The binder, a nanobody, covers a largely helical surface of an HTH arsR-type domain-containing protein from Chloroflexota. One target helix presents an aspartate and a lysine among hydrophobic side chains, and the site continues over the end of another helix and onto nearby loops.

Target sequence: MSSPIIKLSELLTCMSQPARIQILLGIGTQEACVCHLEAALGMSQASISQHLMILRKSNLVVTRRDGRHIFYSLGKPALLDVYKLVAITYGIDLNGLENLTFTPIPDCPCPQCNIEADQK

Starting nanobody: QVQLVQSGGGLVQAGGSLRLSCAASVRNIRYFSMGWYRQAPGKQRELVADIFISGITVYADSGKGRFTISRDNAKNTVYLQMNRLKPEDTAVYYCHALGFSGNFPSAWGQGTQVTVSS

Modelled complex:
Amino acid sequence: MSSPIIKLSELLTCMSQPARIQILLGIGTQEACVCHLEAALGMSQASISQHLMILRKSNLVVTRRDGRHIFYSLGKPALLDVYKLVAITYGIDLNGLENLTFTPIPDCPCPQCNIEADQK
Amino acid sequence: QVQLVQSGGGLVQAGGSLRLSCAASVRNIRYFSMGWYRQAPGKQRELVADIFISGITVYADSGKGRFTISRDNAKNTVYLQMNRLKPEDTAVYYCHALGFSGNFPSAWGQGTQVTVSS
């Protein structure tokens, strides 16, 4: 049988890298495209795409295609609770987790840029 | 962004109960980790209770066993049931919504006073 410890270690290792933490938090509980994450996080599109490929291979993110846009979402949004629980337990300031700058991108179809769109 | 409106505070004698409510008016709270914090005069704001996206709850030691956080996603509301209140529970209580990122920035409710007389 597969080792539960190895499986847990692989998931925790994948989600612990600082850029991947930023990407997972940037996706949040809805969807994001690469252009949104680039604008929100200040990371290059190439870097974001590389990390998203790793996250997708580990089943931490999933994709939805809509025309020429690919939207990423968390496979299990409860994953974010892990970051909050660690922060609360070890006294890490939650403001560092919650204060990423949000700037809507013109003509971006992401739910994060279109509040009404997340109602459909 | 989410807007939070609190209700349910007031004056109560020691041993009594209060139920605080926090209604979101703009965004569905299912996207947020919700919590209650409190701040007594001259003290720092401190966690009272959290209810996570998954539904897991976490309580500060000061209210453990006496306080219960719950959420009703259909009513878009989070509650704090406070039983066996003590004078040291006197504080302004704040509802908090944590969205983790810029897609759902965090928000605080306006605060509600809870006063427990001995």

All structures and binding outcomes here are computational predictions, and none has been measured. Residues are numbered sequentially along each chain, without an antibody numbering scheme. Each variant is built on, and compared with, the best design so far, called the working design.

## Variant 1: position 31

The mutation is Y to F at position 31 in CDR1, where the tyrosine rests against target T29 and hydrogen-bonds to it through the backbone. Predicted binding is about the same, so the starting design stays. The phenylalanine loses the bond but keeps the packing, suggesting that neither bond nor hydroxyl matters much.

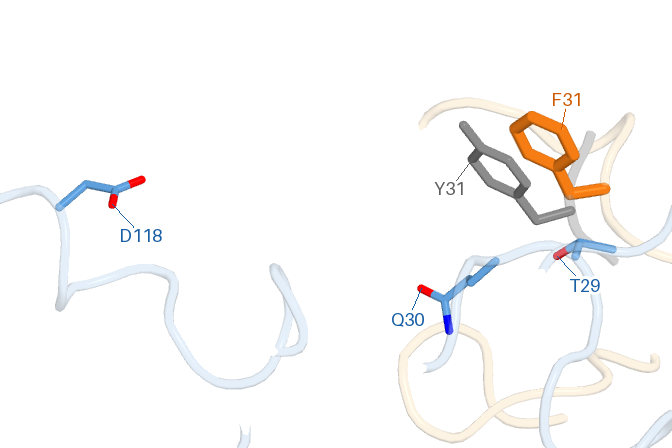
Y to F at position 31 beside target T29, Q30 and D118, with the old side chain gray, the new one orange and target residues blue. Each close-up shows one of several predicted models, with close polar atoms joined by dashes; the discussion ignores those that don't recur across predictions.

## Variant 2: positions 31, 50 and 101

This variant combines Y to A at position 31, D to E at position 50 in CDR2 and S to K at position 101 in CDR3. Binder Y31 touches target T29, D50 forms a salt bridge with target K84, and S101 grazes target L25, G26, G28 and L100. The set is computed to be neutral and is not kept. Alanine still meets T29, glutamate preserves the bridge and reaches target I88, and lysine lies against target Q30. Retaining the negative charge may explain the tolerance at position 50.

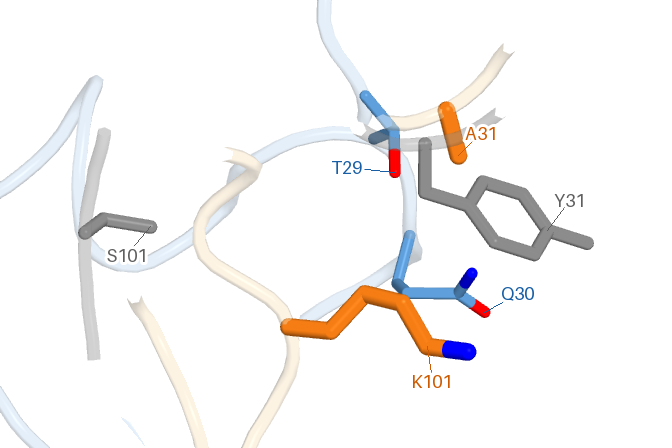
S to K at position 101 and Y to A at position 31 near target T29 and Q30, with the old binder overlaid on the new pose.

## Variant 3: positions 33, 98 and 103

The mutations are S to N at position 33, L to R at position 98 and N to R at position 103. Binder S33 hydrogen-bonds to target K84, L98 leans on that lysine, and N103 touches target Q112. The variant is predicted to bind far worse, and it cannot be placed reliably on the target. An arginine beside K84 could be repelled, but the three effects cannot be separated.

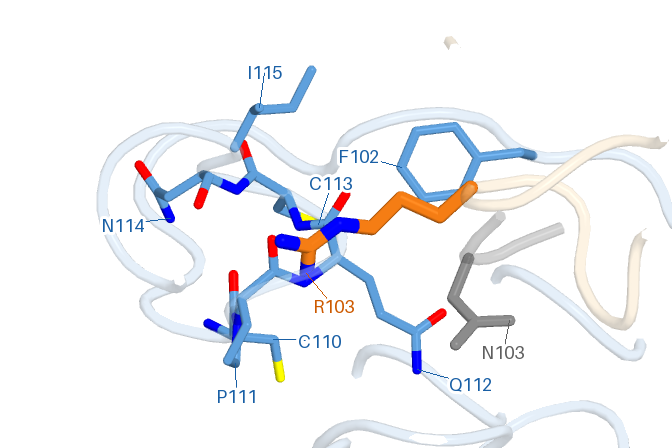
N to R at position 103, overlaid on the earlier pose, with target F102 and C110 through I115.

## Variant 4: positions 54, 101 and 104

Here S to W at position 54 joins S to Y at position 101 and F to D at position 104. Binder S54 hydrogen-bonds to target D81, S101 lies loosely near target G26, and F104 rests on target Q30. Together they are computed to be strongly unfavorable, leaving no dependable model of the complex. Crowding by the new rings and loss of the serine's bond to D81 are possible causes.

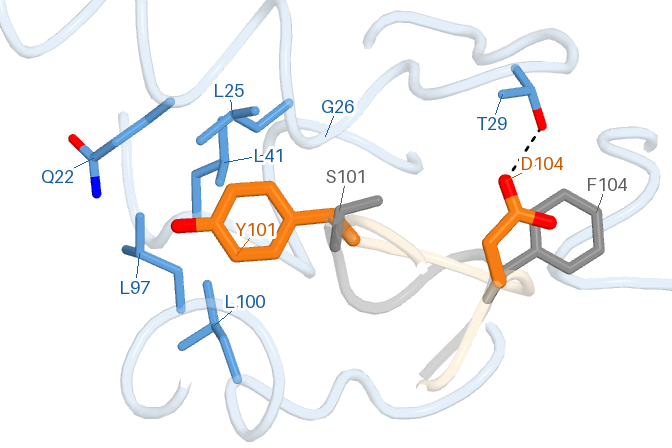
S to Y at position 101 and F to D at position 104, with target residues including L25, G26, T29 and L100.

## Variant 5: position 52

F to E at position 52 replaces a CDR2 ring lying across target D81, K84, L85 and I88. Predicted binding is far worse, and the binder's placement becomes uncertain. Glutamate probably fails to cover the hydrophobic part of this helix, and its charge would sit close to D81.

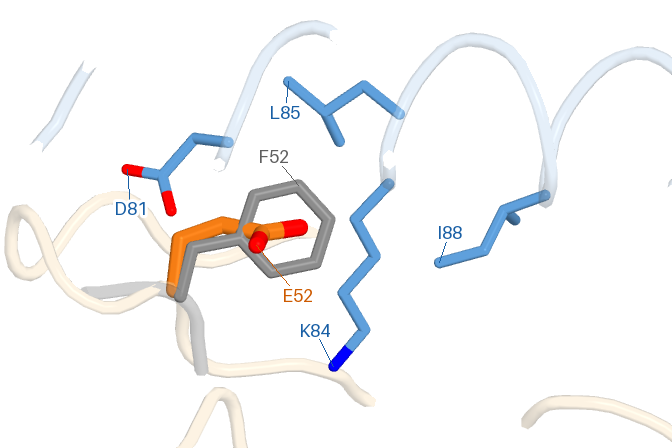
F to E at position 52 with target D81, K84, L85 and I88.

## Variant 6: position 99

G to R at position 99 adds a side chain at a CDR3 site with no consistent target contact. This variant is predicted to bind better and becomes the working design. The arginine lies against target Q30, the binder shifts, and its P105 meets target E98 and T101. The gain may come from the new contact, the shift or both.

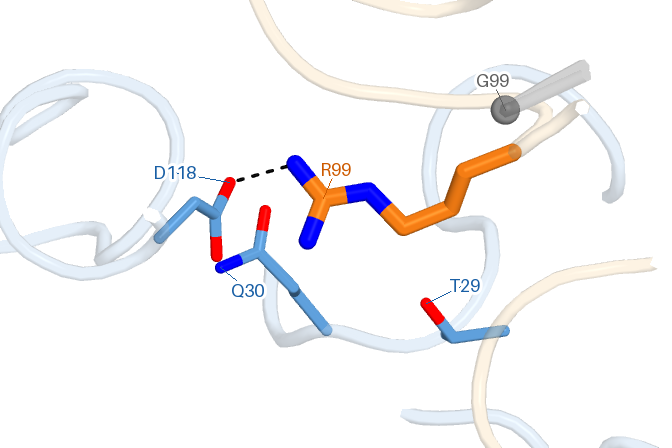
G to R at position 99 with target T29, Q30 and D118.

## Variant 7: position 102

G to L at position 102 alters a CDR3 residue whose backbone hydrogen-bonds to target Q112. Computed binding is essentially unchanged, and the mutation is set aside. Leucine keeps the bond and contacts target G26, A40 and F102, but binder P105 loses its packing against target E98 and T101. These changes may cancel.

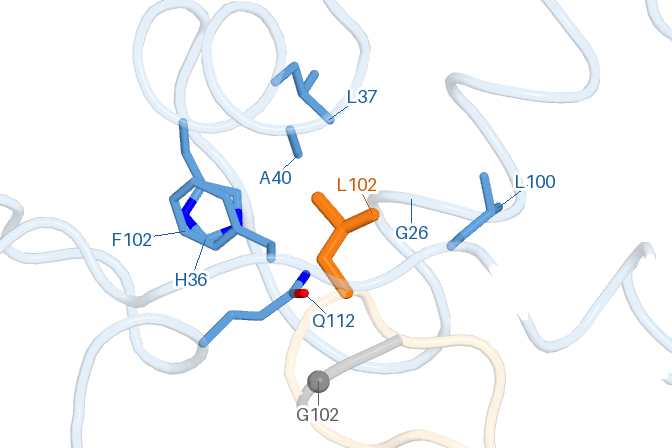
G to L at position 102 with target residues including G26, A40, F102 and Q112.

## Variant 8: position 52

F to H at position 52 puts a different ring where phenylalanine covers target D81, K84, L85 and I88. The swap is computed to be highly unfavorable, and no trustworthy bound arrangement emerges. Histidine is smaller and more polar, so this patch appears to need hydrophobic bulk more than aromaticity alone.

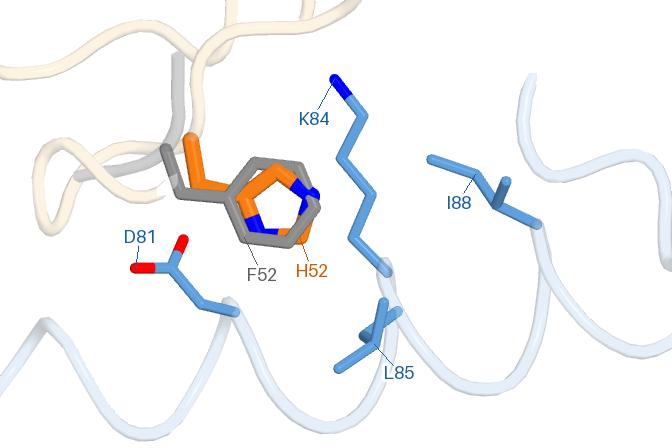
F to H at position 52 with target D81, K84, L85 and I88.

## Variant 9: position 33

S to N at position 33, now on its own, replaces the CDR1 serine that touches and hydrogen-bonds to target K84. It is predicted to bind worse. Asparagine still touches the lysine but makes no bond, and binder S106 loses its bond to target E98. The longer amide seems poorly placed to substitute for the hydroxyl.

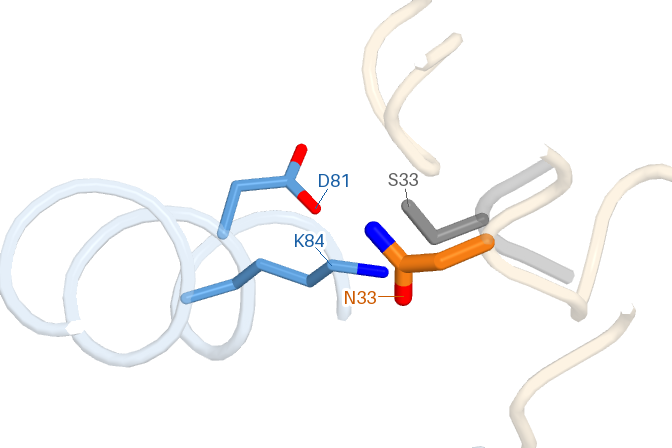
S to N at position 33 with target D81 and K84.

## Variant 10: position 101

S to G at position 101 removes a side chain that now rests on target G26. The mutation is computed to be favorable and joins R99 in the working design. Backbone-to-backbone hydrogen bonds appear between the glycine and target L25, binder F100 and target T29, and binder R27 and target D118. Glycine's small size and flexibility probably let CDR3 settle against the target's main chain.

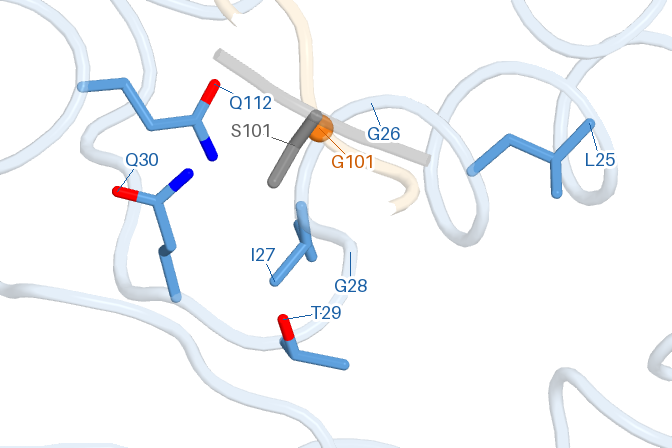
S to G at position 101 with target L25 through Q30 and Q112.

## Variant 11: positions 32, 53 and 102

The mutations are F to Y at position 32, I to M at position 53 and G to L at position 102. Binder F32 only brushes target D118, I53 touches target L80 and bonds through its backbone to target D81, and G102 bonds to target Q112. The combination is predicted to bind better, and all three are carried forward.

Tyrosine hydrogen-bonds to D118, while methionine moves onto target T29 and P77. Leucine nestles among target G26, H36, A40, L100, F102 and Q112, pairing its backbone with that of G26. Since this leucine was neutral earlier, the gain may come from its companions or from a better fit beside binder G101.

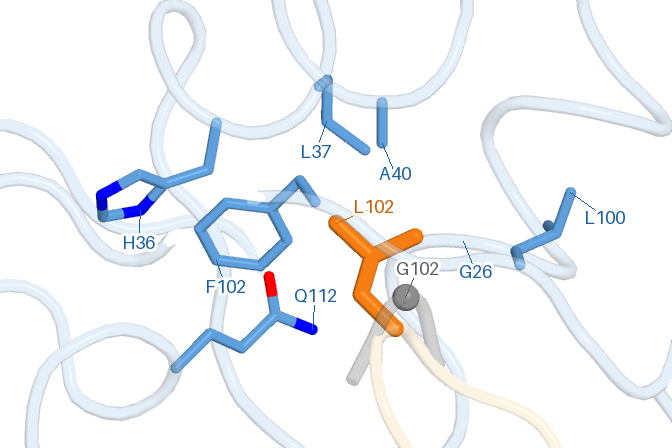
G to L at position 102 with target G26, H36, L37, A40, L100, F102 and Q112.

## Variant 12: positions 32, 52 and 101

Y to F at position 32 comes with F to L at position 52 and G to S at position 101. Binder Y32 bonds to target D118, F52 spans the helix from target D81 to I88, and G101 pairs with the backbone of target L25. Predicted binding is worse. The bonds to D118 and L25 disappear, and leucine falls short of target L85 and I88. Serine's new bonds to target Q30 and Q112 apparently do not compensate, though no single mutation can be blamed.

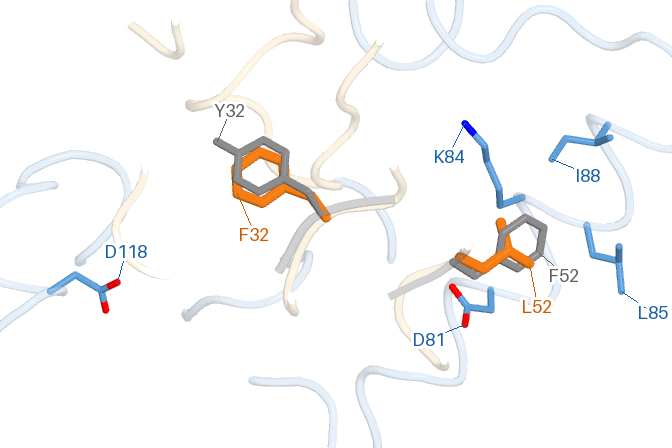
F to L at position 52 and Y to F at position 32 with target D81, K84, L85, I88 and D118.

## Variant 13: position 33

S to Q at position 33 lengthens the side chain that hydrogen-bonds to target K84. The change is computed to be unfavorable. Like asparagine, glutamine touches K84 without bonding, and binder S106 loses its bond to target E98. The salt bridge from binder D50 also breaks, suggesting that extra bulk disturbs the arrangement around the lysine.

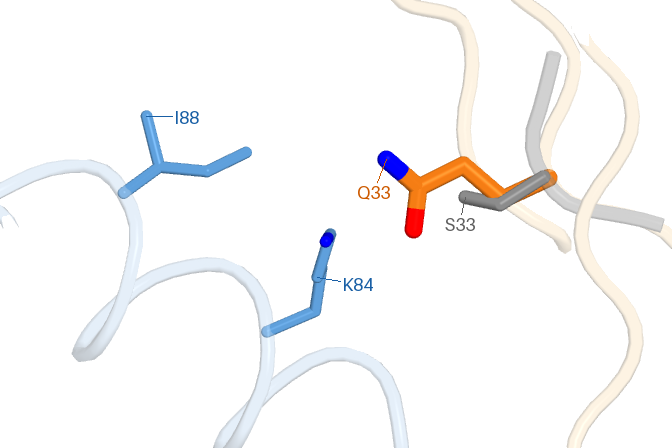
S to Q at position 33 with target K84 and I88.

## Variant 14: positions 32, 102 and 105

This variant carries Y to F at position 32, L to P at position 102 and P to I at position 105. Binder Y32 bonds to target D118, L102 fills the pocket beside target G26, and P105 skims target E98 and N99. It is predicted to bind worse. Neither the new phenylalanine nor the isoleucine holds a steady contact. Proline, lacking a backbone NH, loses the bond to G26 and also misses target A40 and L100. The lost bonds plausibly contribute, but their shares are unknown.

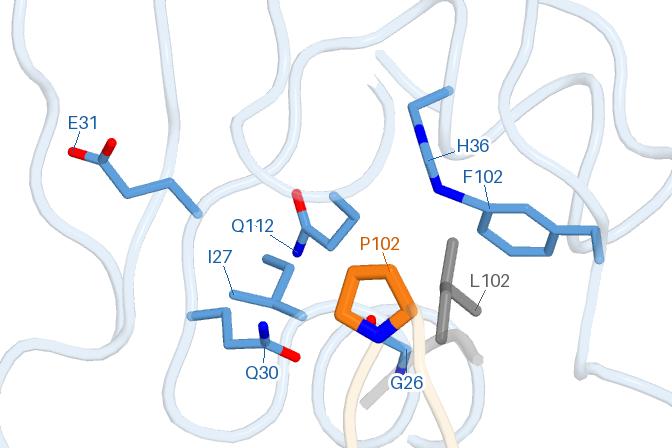
L to P at position 102 with target residues including G26, I27, H36, F102 and Q112.

## Variant 15: positions 52, 54 and 99

F to L at position 52 is combined with S to N at position 54 and R to H at position 99. Binder F52 covers the helix around target K84, S54 bonds to target D81, and R99 by now hydrogen-bonds to target T29 and forms a salt bridge with target D118. The set is computed to be very unfavorable. Leucine again misses target L85 and I88, asparagine keeps only the backbone bond to D81, and histidine holds T29 without the bridge. These losses may add up.

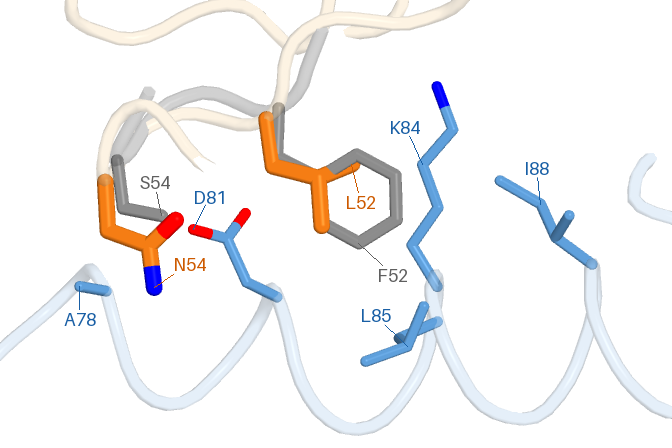
F to L at position 52 and S to N at position 54 with target A78, D81, K84, L85 and I88.

## Variant 16: position 99

R to Y at position 99 replaces the arginine linking target T29 and D118. This variant is predicted to bind far worse. Tyrosine bonds to target T29 and Q30, but the salt bridge is gone, and binder R27 and Y32 also lose bonds to D118. In this working design, arginine likely helps hold the target's acidic tail against the binder.

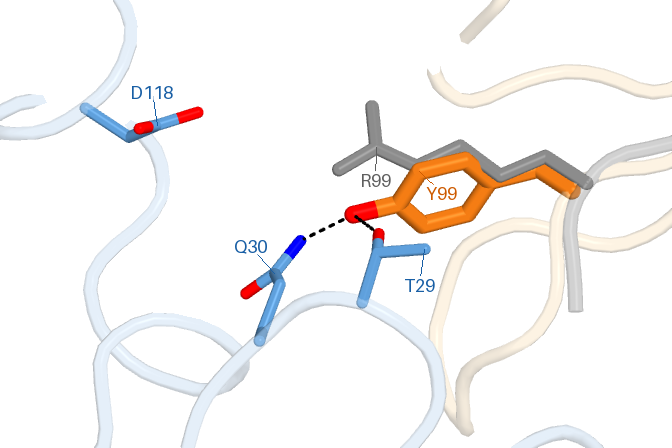
R to Y at position 99 with target T29, Q30 and D118.

## Variant 17: position 54

S to P at position 54 changes a residue that bonds to target D81 through both backbone and side chain. Modelled binding is much worse. Proline touches target A78 instead, and binder Y31 and M53 lose their packing against target T29. With neither NH nor hydroxyl, proline cannot donate a hydrogen bond to the aspartate, which probably explains much of the loss.

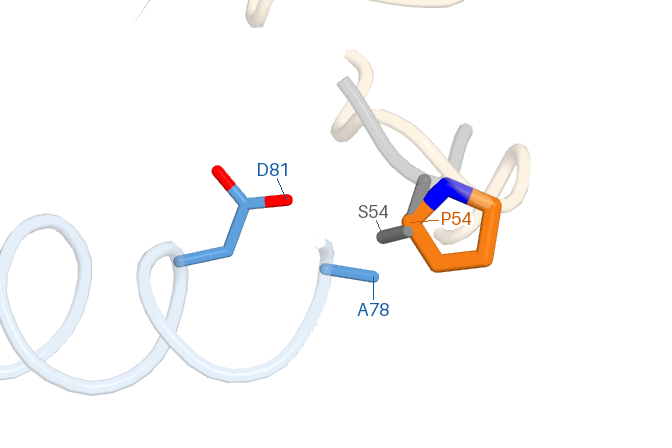
S to P at position 54 with target A78 and D81.

## What this target wants

The best design is variant 11, predicted to bind far better than the start, with moderate confidence in its modelled interface. It differs from the start by carrying Y32, M53, R99, G101 and L102.

Final nanobody: QVQLVQSGGGLVQAGGSLRLSCAASVRNIRYYSMGWYRQAPGKQRELVADIFMSGITVYADSGKGRFTISRDNAKNTVYLQMNRLKPEDTAVYYCHALRFGLNFPSAWGQGTQVTVSS

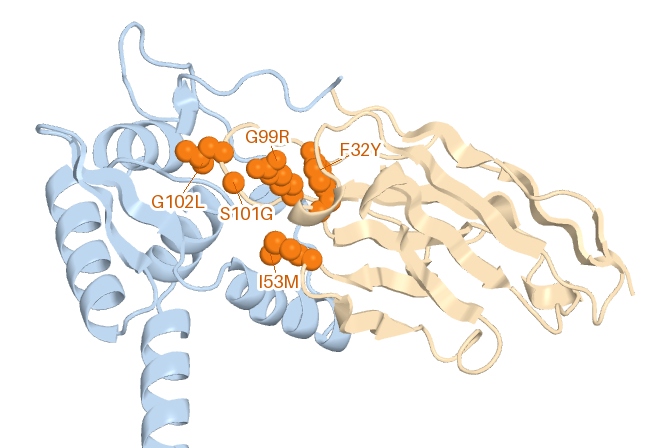
The final complex, with the target pale blue, the binder pale orange and side chains that differ from the start as orange spheres.

On the helix bearing target D81 and K84, the predictions favor a large hydrophobic ring flanked by short polar groups. Binder F52 reaches target L85 and I88, S54 donates hydrogen bonds to D81, and S33 and an acid at position 50 hold K84.

Along target L25 to T29, they favor close backbone pairing with CDR3, with glycine at binder position 101 and the ring of binder F100 against target L25, L80 and L94. Binder L102 fits the adjoining pocket, although it shows no predicted gain alone. At target D118, they favor arginine at binder position 99, probably helped by the hydroxyl of Y32. Binder position 31 appears tolerant.

The predictions argue against charged or polar replacements for binder F52, longer amides at position 33, proline at position 54 and giving up the positive charge at position 99. Leucine at 52, arginine at 98 and proline at 102 also deserve caution, though each appears only alongside other mutations.